The binder, a nanobody, covered a patch of a BrnT family toxin from Actinomycetes made of exposed strands, their adjoining loops and a flanking helix. Hydrophobic side chains lay on the strands, with charged ones beside them.

Target sequence: MGFEWPDWAIAHLVGVEPSEVRQVLAASRRWPRPAFDGQVAVLTVWGRTTAGRPLIVVTRQRDDWTWVIIGARALRAEELAQFEEWESGNTA

Starting nanobody: QLQLVESGGGLVQAGGSMRLSCAASGSISNYAMGWHRQAPGKQRELVAAIHDGFTIYDDSVKGRFTISRDNTKNTVYLQMNSLKVEDTAVYYCARLASILTGTNYWGQGTQVTVSS

A model of the two together, with the target as the first chain:
């Protein structure tokens, strides 16, 4: 399974480095959440970087083995509260 | 300014059914639309969303709730069956925006109360 980084997706990293996105996508604790990004069905992945920074990564599936990274940003306040509630209910 | 007005909420016994409606003041045909809910003391969470024939449901409502739309009436519906006490919440209609840069348009909400 692989992630593709289209050139335009790097421009959609708002205050987020590509290494931070890779950390979230590689983390053992991730919260995949289907959503619409405007008109497009996507899979969002909520998770923390190794430094603990909470992000939302927007991806969509291109084919059975390939996911395209569309963009990422830090969680907003309401999202962070929801994520922390999920984290507390999902302790390892 | 787009306005979204929810209706159809009220009191219902567990195991019952209810249909919510969301009337939009303008065209919604080219937009993803969603139903969210907020229970007391909890954060607003997505329940269901729809665009262009594709639907998304929260796991807690799959098989019980059905989202639909009628673009000629600018209306979105949520059919809720087999209602549970934990479905008690204020239900909000939303026109969904870009996740990265946008902000959803929200209705005022309609209360759904499920009694045992």
């Amino acid at each position: 399974m692989g992630f593709e980084w289209p050139d335009w997706a790097i421009a959609h990293l708002v205050g987020v480095e590509p290494s931070e996105v890779r950390q979230v996508l590689a983390a053992s604790r991730r919260w995949p959440r289907p959503a619409f990004d405007g008109q497009v069905a996507v899979l969002t992945v909520w998770g923390r970087t190794t430094a603990g920074r909470p992000l939302i990564v927007v991806t969509r599936q291109r084919d059975d083995w390939t996911w395209v990274i569309i963009g990422a940003r830090a969680l907003r306040a309401e999202e962070l509260a929801q994520f922390e509630e999920w984290e507390s209910g999902n302790t390892a | 300014q787009l306005q979204l007005v929810e209706s159809g909420g009220g009191l219902v016994q567990a195991g019952g059914s209810m249909r919510l409606s969301c009337a939009a003041s303008g065209s919604i045909s080219n937009y993803a639309m969603g139903w969210h809910r907020q229970a007391p003391g909890k954060q607003r969470e997505l329940v269901a969303a729809i665009h262009d024939g594709f639907t998304i449901y929260d796991d807690s409502v799959k098989g019980r709730f059905t989202i639909s739309r009628d673009n000629t009436k600018n209306t979105v519906y949520l059919q809720m069956n087999s209602l549970k006490v934990e479905d008690t919440a204020v239900y909000y209609c939303a026109r969904l925006a870009s996740i990265l840069t946008g902000t959803n348009y929200w209705g005022q909400g309609t209360q759904v109360t499920v009694s045992s």

Residues are numbered sequentially along each chain, not by an antibody scheme. At the start, all three CDRs met the target's Phe36, CDR3 reached across to its Val58 and Arg76, and the framework touched the helix carrying its Gln82 and Glu85. All structures and binding outcomes here were predicted by computer, not measured.

## Step 1: Leu96 to Phe, Ser98 to Gly

With Leu96 to Phe and Ser98 to Gly, predicted binding came out weaker than for the starting design, which remained the current lead. In CDR3, Leu96 had rested on target Phe36 and Ser98 had hydrogen-bonded to target Asp37. The variant could not be placed reliably, and neither mutation could be blamed alone.

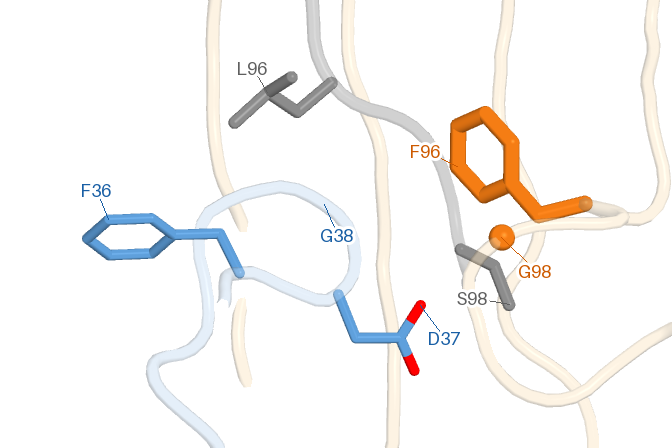
Leu96 to Phe and Ser98 to Gly, with old side chains gray, new ones orange, and target Phe36, Asp37 and Gly38 blue. These views use one predicted model apiece and draw its polar contacts as dashes; the text counts only contacts that most of the models share.

## Step 2: Ile50 to His, Thr103 to Tyr

Ile50 to His with Thr103 to Tyr gave a far better predicted binder, and both were carried forward. CDR2 position 50 only grazed target Phe36, before and after. Thr103 had made no lasting contact, whereas Tyr103 lay against target Arg76, whose flat guanidinium group plausibly suited an aromatic ring. This step alone could not divide the credit.

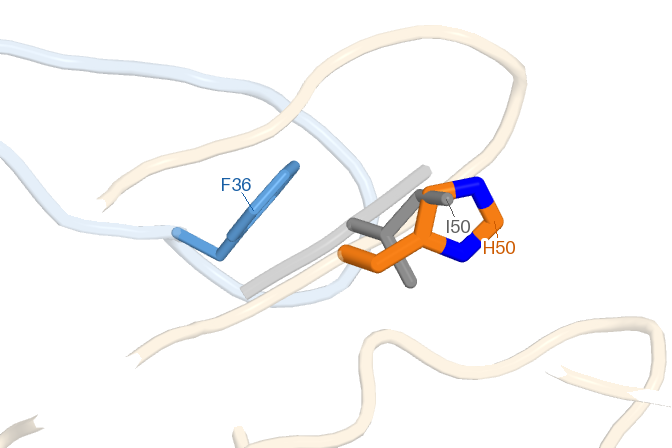
Ile50 to His near target Phe36.

## Step 3: Phe54 to Thr

Against the current lead, Phe54 to Thr was predicted to improve binding, and it was kept. Both side chains touched target Phe36 from CDR2, so the contacts did not explain the gain.

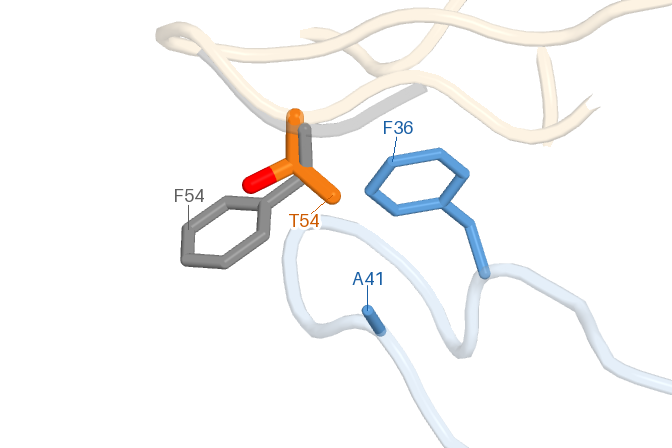
Phe54 to Thr beside target Phe36 and Ala41.

## Step 4: His51 to Ile, Ile99 to Val

Making His51 to Ile and Ile99 to Val was expected to compromise binding severely, and the pair was dropped. His51 had contacted target Phe36 and Gln39. Ile99 had nestled among target Phe36, Asp37 and Val58, with backbone hydrogen bonds to Asp37 and Arg73. No dependable complex emerged, perhaps because two well-connected positions changed shape together.

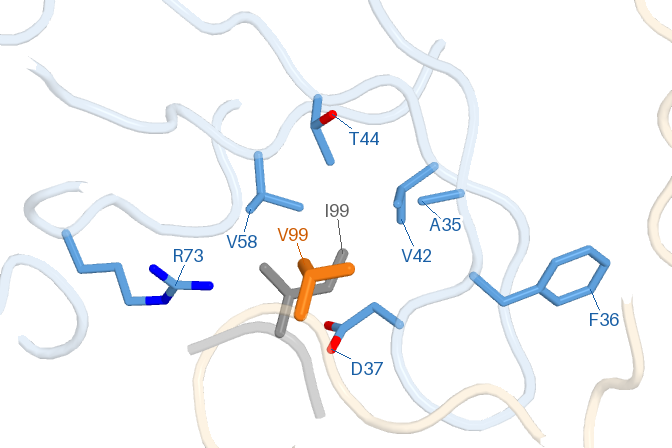
Ile99 to Val among target residues including Phe36, Asp37, Val58 and Arg73.

## Step 5: Tyr103 to Asp

Modelling Tyr103 to Asp suggested poorer binding, so tyrosine stayed. Asp103 formed a salt bridge with target Arg76, but the ring's packing was gone, and framework Gln43 lost its packing and backbone hydrogen bond with target Glu85. Complementary charge apparently did not repay those losses.

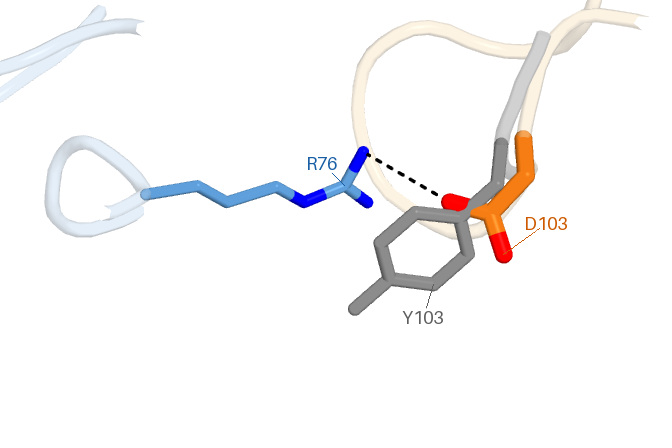
Tyr103 to Asp beside target Arg76.

## Step 6: Ala32 to Asp, Tyr103 to Arg

For Ala32 to Asp with Tyr103 to Arg, the computed consequence was a large loss, and neither was kept. Ala32 in CDR1 had sat against target Phe36, and Tyr103 against target Arg76. A carboxylate beside a hydrophobic ring and an arginine facing another could both be costly, though no trustworthy structure showed it.

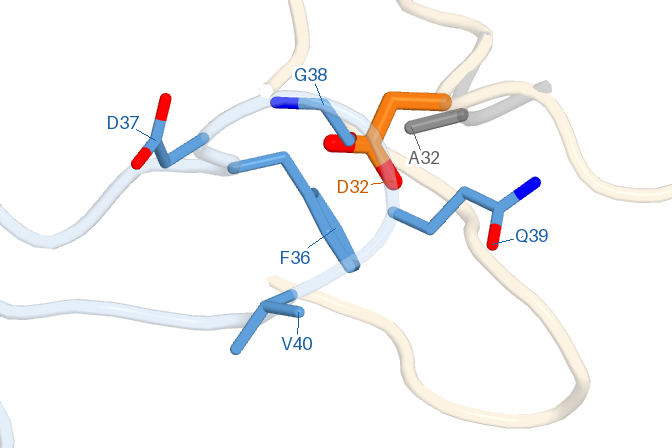
Ala32 to Asp, overlaid on the earlier pose, near target Phe36 through Val40.

## Step 7: Asn30 to Asp, Leu100 to His

With Asn30 to Asp and Leu100 to His, predicted binding came out far weaker, and the current lead stood. Asn30 had made a backbone hydrogen bond to target Gln39, while Leu100 had covered target Val58, Gly71 and Ala72. Polar histidine may have suited that nonpolar patch poorly, but the variant's placement was uncertain and the two effects inseparable.

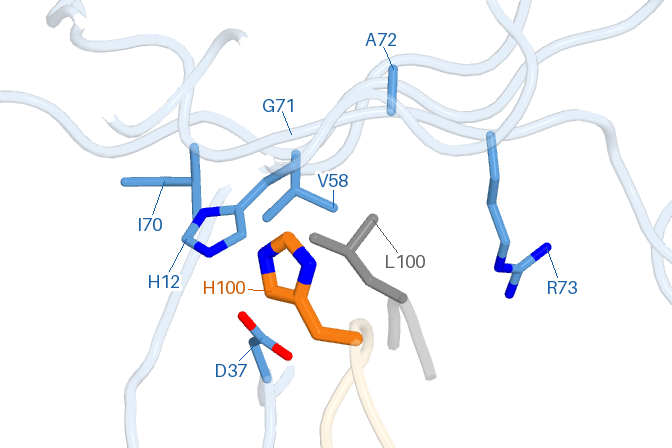
Leu100 to His, overlaid on the earlier pose, near target Val58, Gly71 and Ala72.

## Step 8: His50 to Val, Tyr103 to Gln

His50 to Val with Tyr103 to Gln gave a poorer predicted binder and was set aside. Position 50 remained marginal to target Phe36, while Gln103 only brushed target Arg76. Lost ring packing was the visible difference, although Val50 may also have mattered.

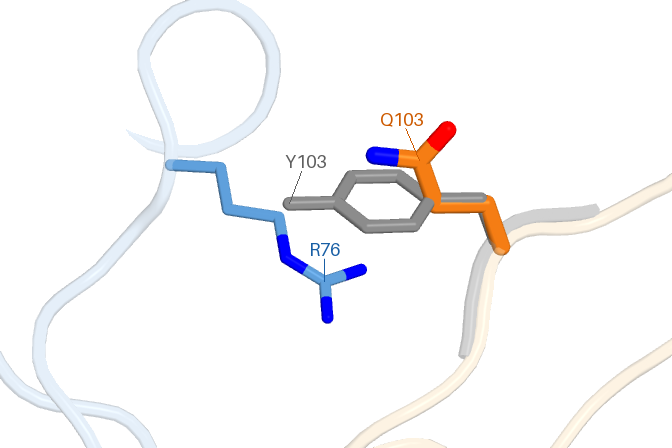
Tyr103 to Gln beside target Arg76.

## Step 9: Tyr103 to Thr

Against the current lead, Tyr103 to Thr was predicted to weaken binding and was not kept. Steady contact with target Arg76 vanished, and framework Gln43 let go of target Glu85, although binder Lys42 gained a salt bridge to that glutamate. This reversion isolated the tyrosine, supporting its share in the gain at step 2.

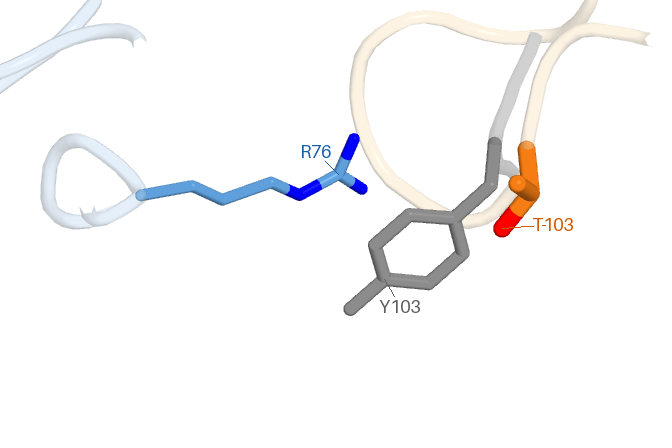
Tyr103 to Thr near target Arg76.

## Step 10: Ser98 to Gly

Making Ser98 to Gly alone was expected to leave binding about the same, and serine stayed. By now Ser98 only skimmed target Asp37 and Gly38, as did glycine, while binder Leu100 picked up contact with target His12. This cast suspicion on Phe96 in step 1, although serine had still had a hydrogen bond to lose then.

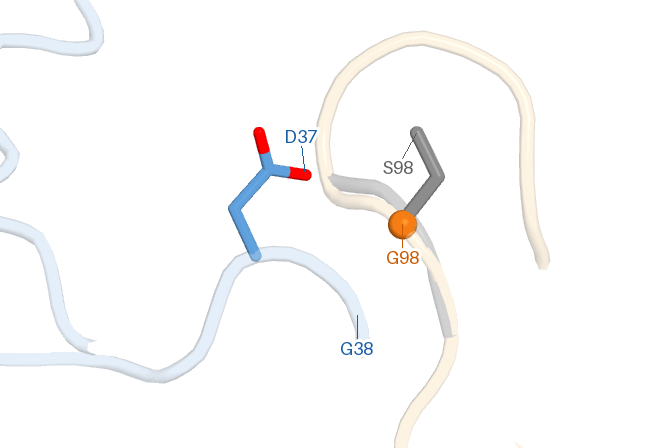
Ser98 to Gly beside target Asp37 and Gly38.

## Step 11: Ala32 to Arg

Modelling Ala32 to Arg suggested far poorer binding, with no convincing complex, so alanine stayed. Its methyl group had fitted against target Phe36. Together with step 6, this implied little tolerance there for larger, charged side chains.

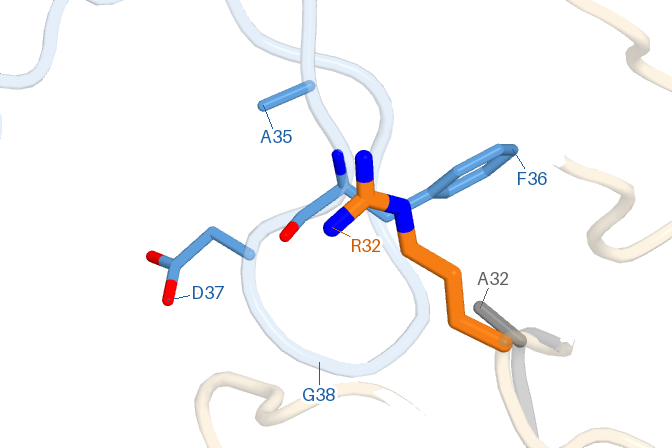
Ala32 to Arg, overlaid on the earlier pose, near target Ala35 through Gly38.

## Step 12: Ile99 to Trp, Leu100 to Phe

For Ile99 to Trp with Leu100 to Phe, the computed result was a large loss, and both were discarded. The original aliphatic pair had converged on target Val58, whereas the variant found no reliable seat. Both replacements were hydrophobic, so size or shape was probably the difficulty.

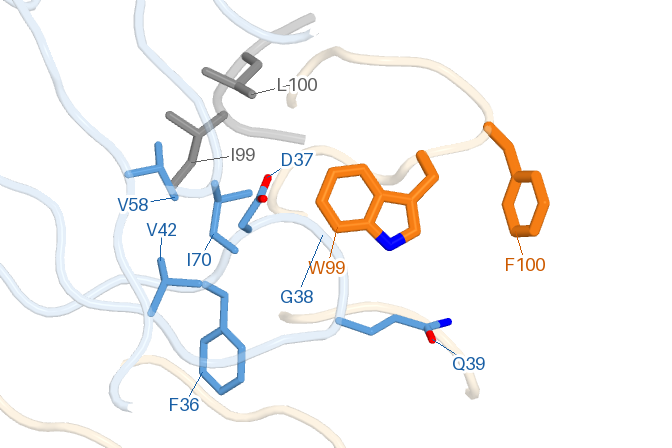
Ile99 to Trp and Leu100 to Phe, overlaid on the earlier pose, near target Phe36, Asp37, Val58 and Ile70.

## Step 13: Ala97 to Arg

With Ala97 to Arg, predicted binding came out weaker, and alanine was retained. The main-chain hydrogen bond between this CDR3 residue and target Gly38 survived, leaving the loss unexplained by the contacts.

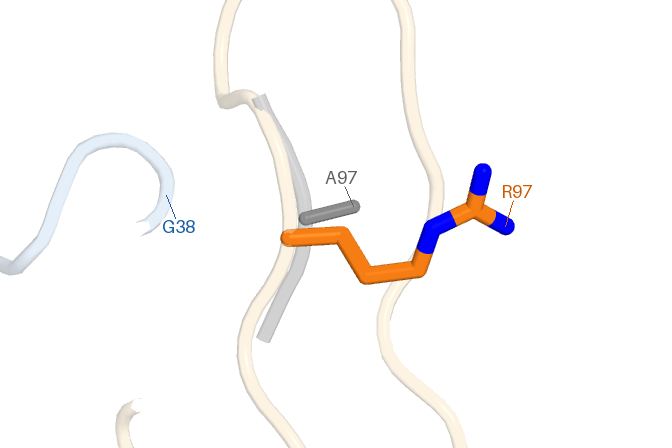
Ala97 to Arg beside target Gly38.

## Step 14: Ile99 to Lys, Thr101 to Glu

Ile99 to Lys with Thr101 to Glu gave a far poorer predicted binder, which was dropped. Thr101 had scarcely reached target Arg76, whereas Ile99 had been tucked against target Phe36 and Val58. Burying lysine's charge seemed the likelier problem, though the bound arrangement was unresolved.

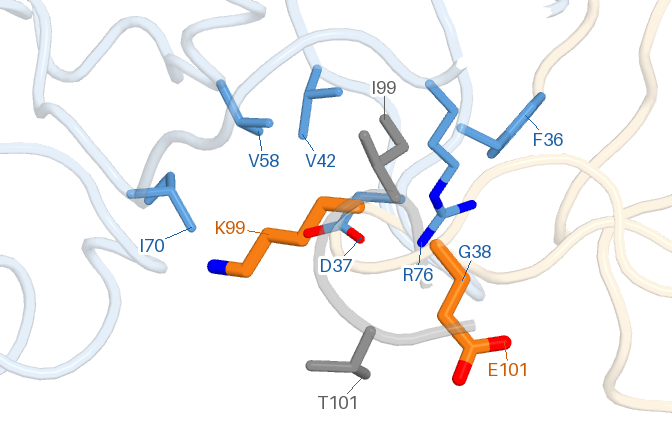
Ile99 to Lys and Thr101 to Glu, overlaid on the earlier pose, near target Phe36, Val58 and Arg76.

## Step 15: Leu96 to Tyr

Against the current lead, Leu96 to Tyr was predicted to strengthen binding, and it was carried forward. Like leucine, tyrosine leaned on target Phe36. Ring-to-ring packing may have helped, but phenylalanine had been part of the loss in step 1, so the hydroxyl or the intervening mutations may also have mattered.

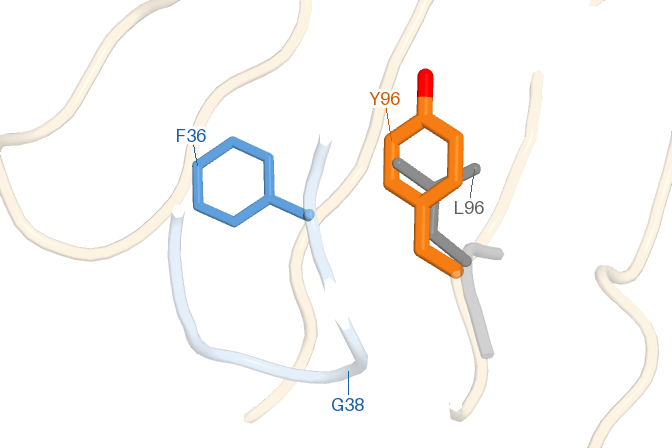
Leu96 to Tyr beside target Phe36 and Gly38.

## Step 16: His51 to Tyr

Making His51 to Tyr was expected to leave binding essentially unchanged, so histidine stayed. Tyrosine preserved the CDR2 packing against target Phe36 and Gln39 and added a hydrogen bond to Gln39. Such a bond can gain little when it merely replaces one to water.

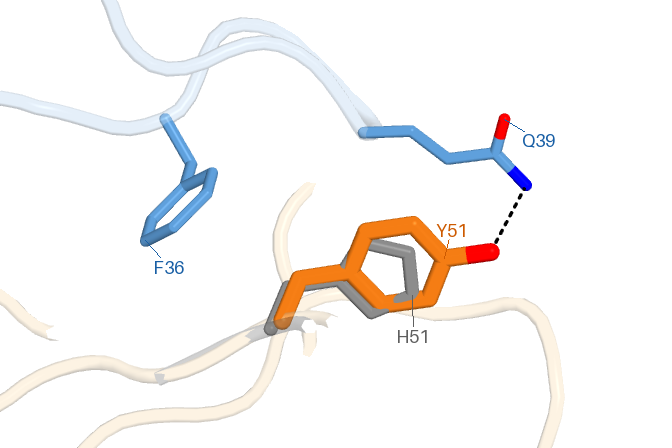
His51 to Tyr beside target Phe36 and Gln39.

## Step 17: Tyr96 to Trp, Thr101 to Asp

Modelling Tyr96 to Trp with Thr101 to Asp suggested far poorer binding, and the current lead held. Tyr96 had lain on target Phe36, with Thr101 at the fringe of target Arg76. The indole may have been too bulky, but with no credible pose and two mutations, aspartate could not be excluded.

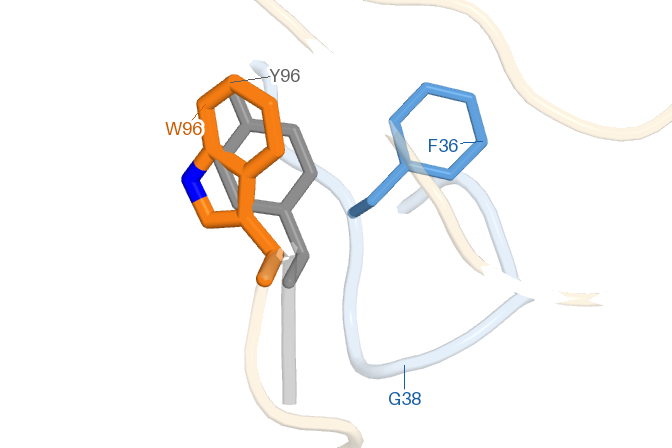
Tyr96 to Trp, overlaid on the earlier pose, near target Phe36 and Gly38.

## Step 18: Ala97 to Thr, Thr101 to Glu

For Ala97 to Thr with Thr101 to Glu, computed binding showed no real difference, and neither was adopted. Thr97 kept the main-chain bond to target Gly38, and Glu101 hardly engaged target Arg76. Tolerance of glutamate here pointed to Lys99 as the main liability in step 14.

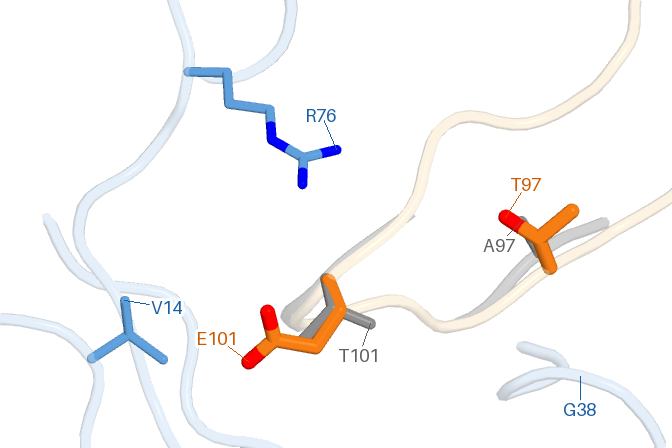
Ala97 to Thr and Thr101 to Glu near target Val14, Gly38 and Arg76.

## What the target wanted

The best design came from step 15 and carried Ile50 to His, Phe54 to Thr, Leu96 to Tyr and Thr103 to Tyr. It was predicted to bind far better than the start, through a confidently modelled interface.

Final nanobody: QLQLVESGGGLVQAGGSMRLSCAASGSISNYAMGWHRQAPGKQRELVAAHHDGTTIYDDSVKGRFTISRDNTKNTVYLQMNSLKVEDTAVYYCARYASILTGYNYWGQGTQVTVSS

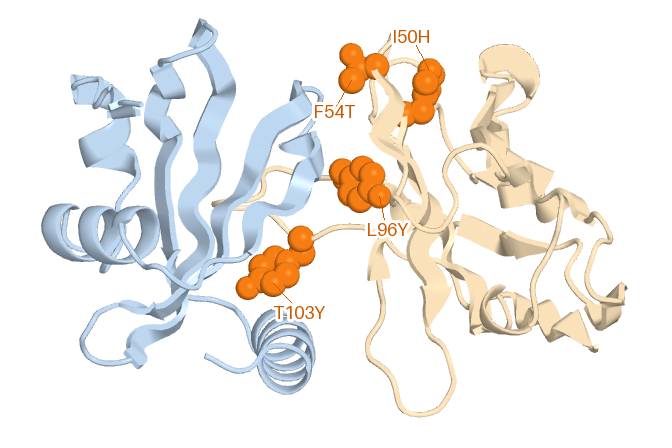
The final complex, with the target pale blue, the binder pale orange and side chains differing from the start as orange spheres.

The predictions favored surrounding target Phe36 with the binder's small Ala32, Thr54 over phenylalanine, histidine or tyrosine at 51, and Tyr96, supported by the unvaried Ala49 and Ile56. In CDR3 they favored aliphatic Ile99 and Leu100 around target Val58, and Tyr103 against target Arg76, where a ring outperformed a salt bridge. Backbone hydrogen bonds to target Asp37, Gly38, Gln39, Arg73 and Arg76, and framework contacts with the helix, completed the interface. The contribution of binder His50 was never isolated.

The binder tolerated Thr97, Gly98 and Glu101. The predictions disfavored arginine at 32 or 97 and removal of the ring at 103. On the less certain evidence of paired mutations, they also disfavored Asp32, Trp96, and added charge, polarity or bulk at 99 and 100, where even the variant containing Val99 fared badly.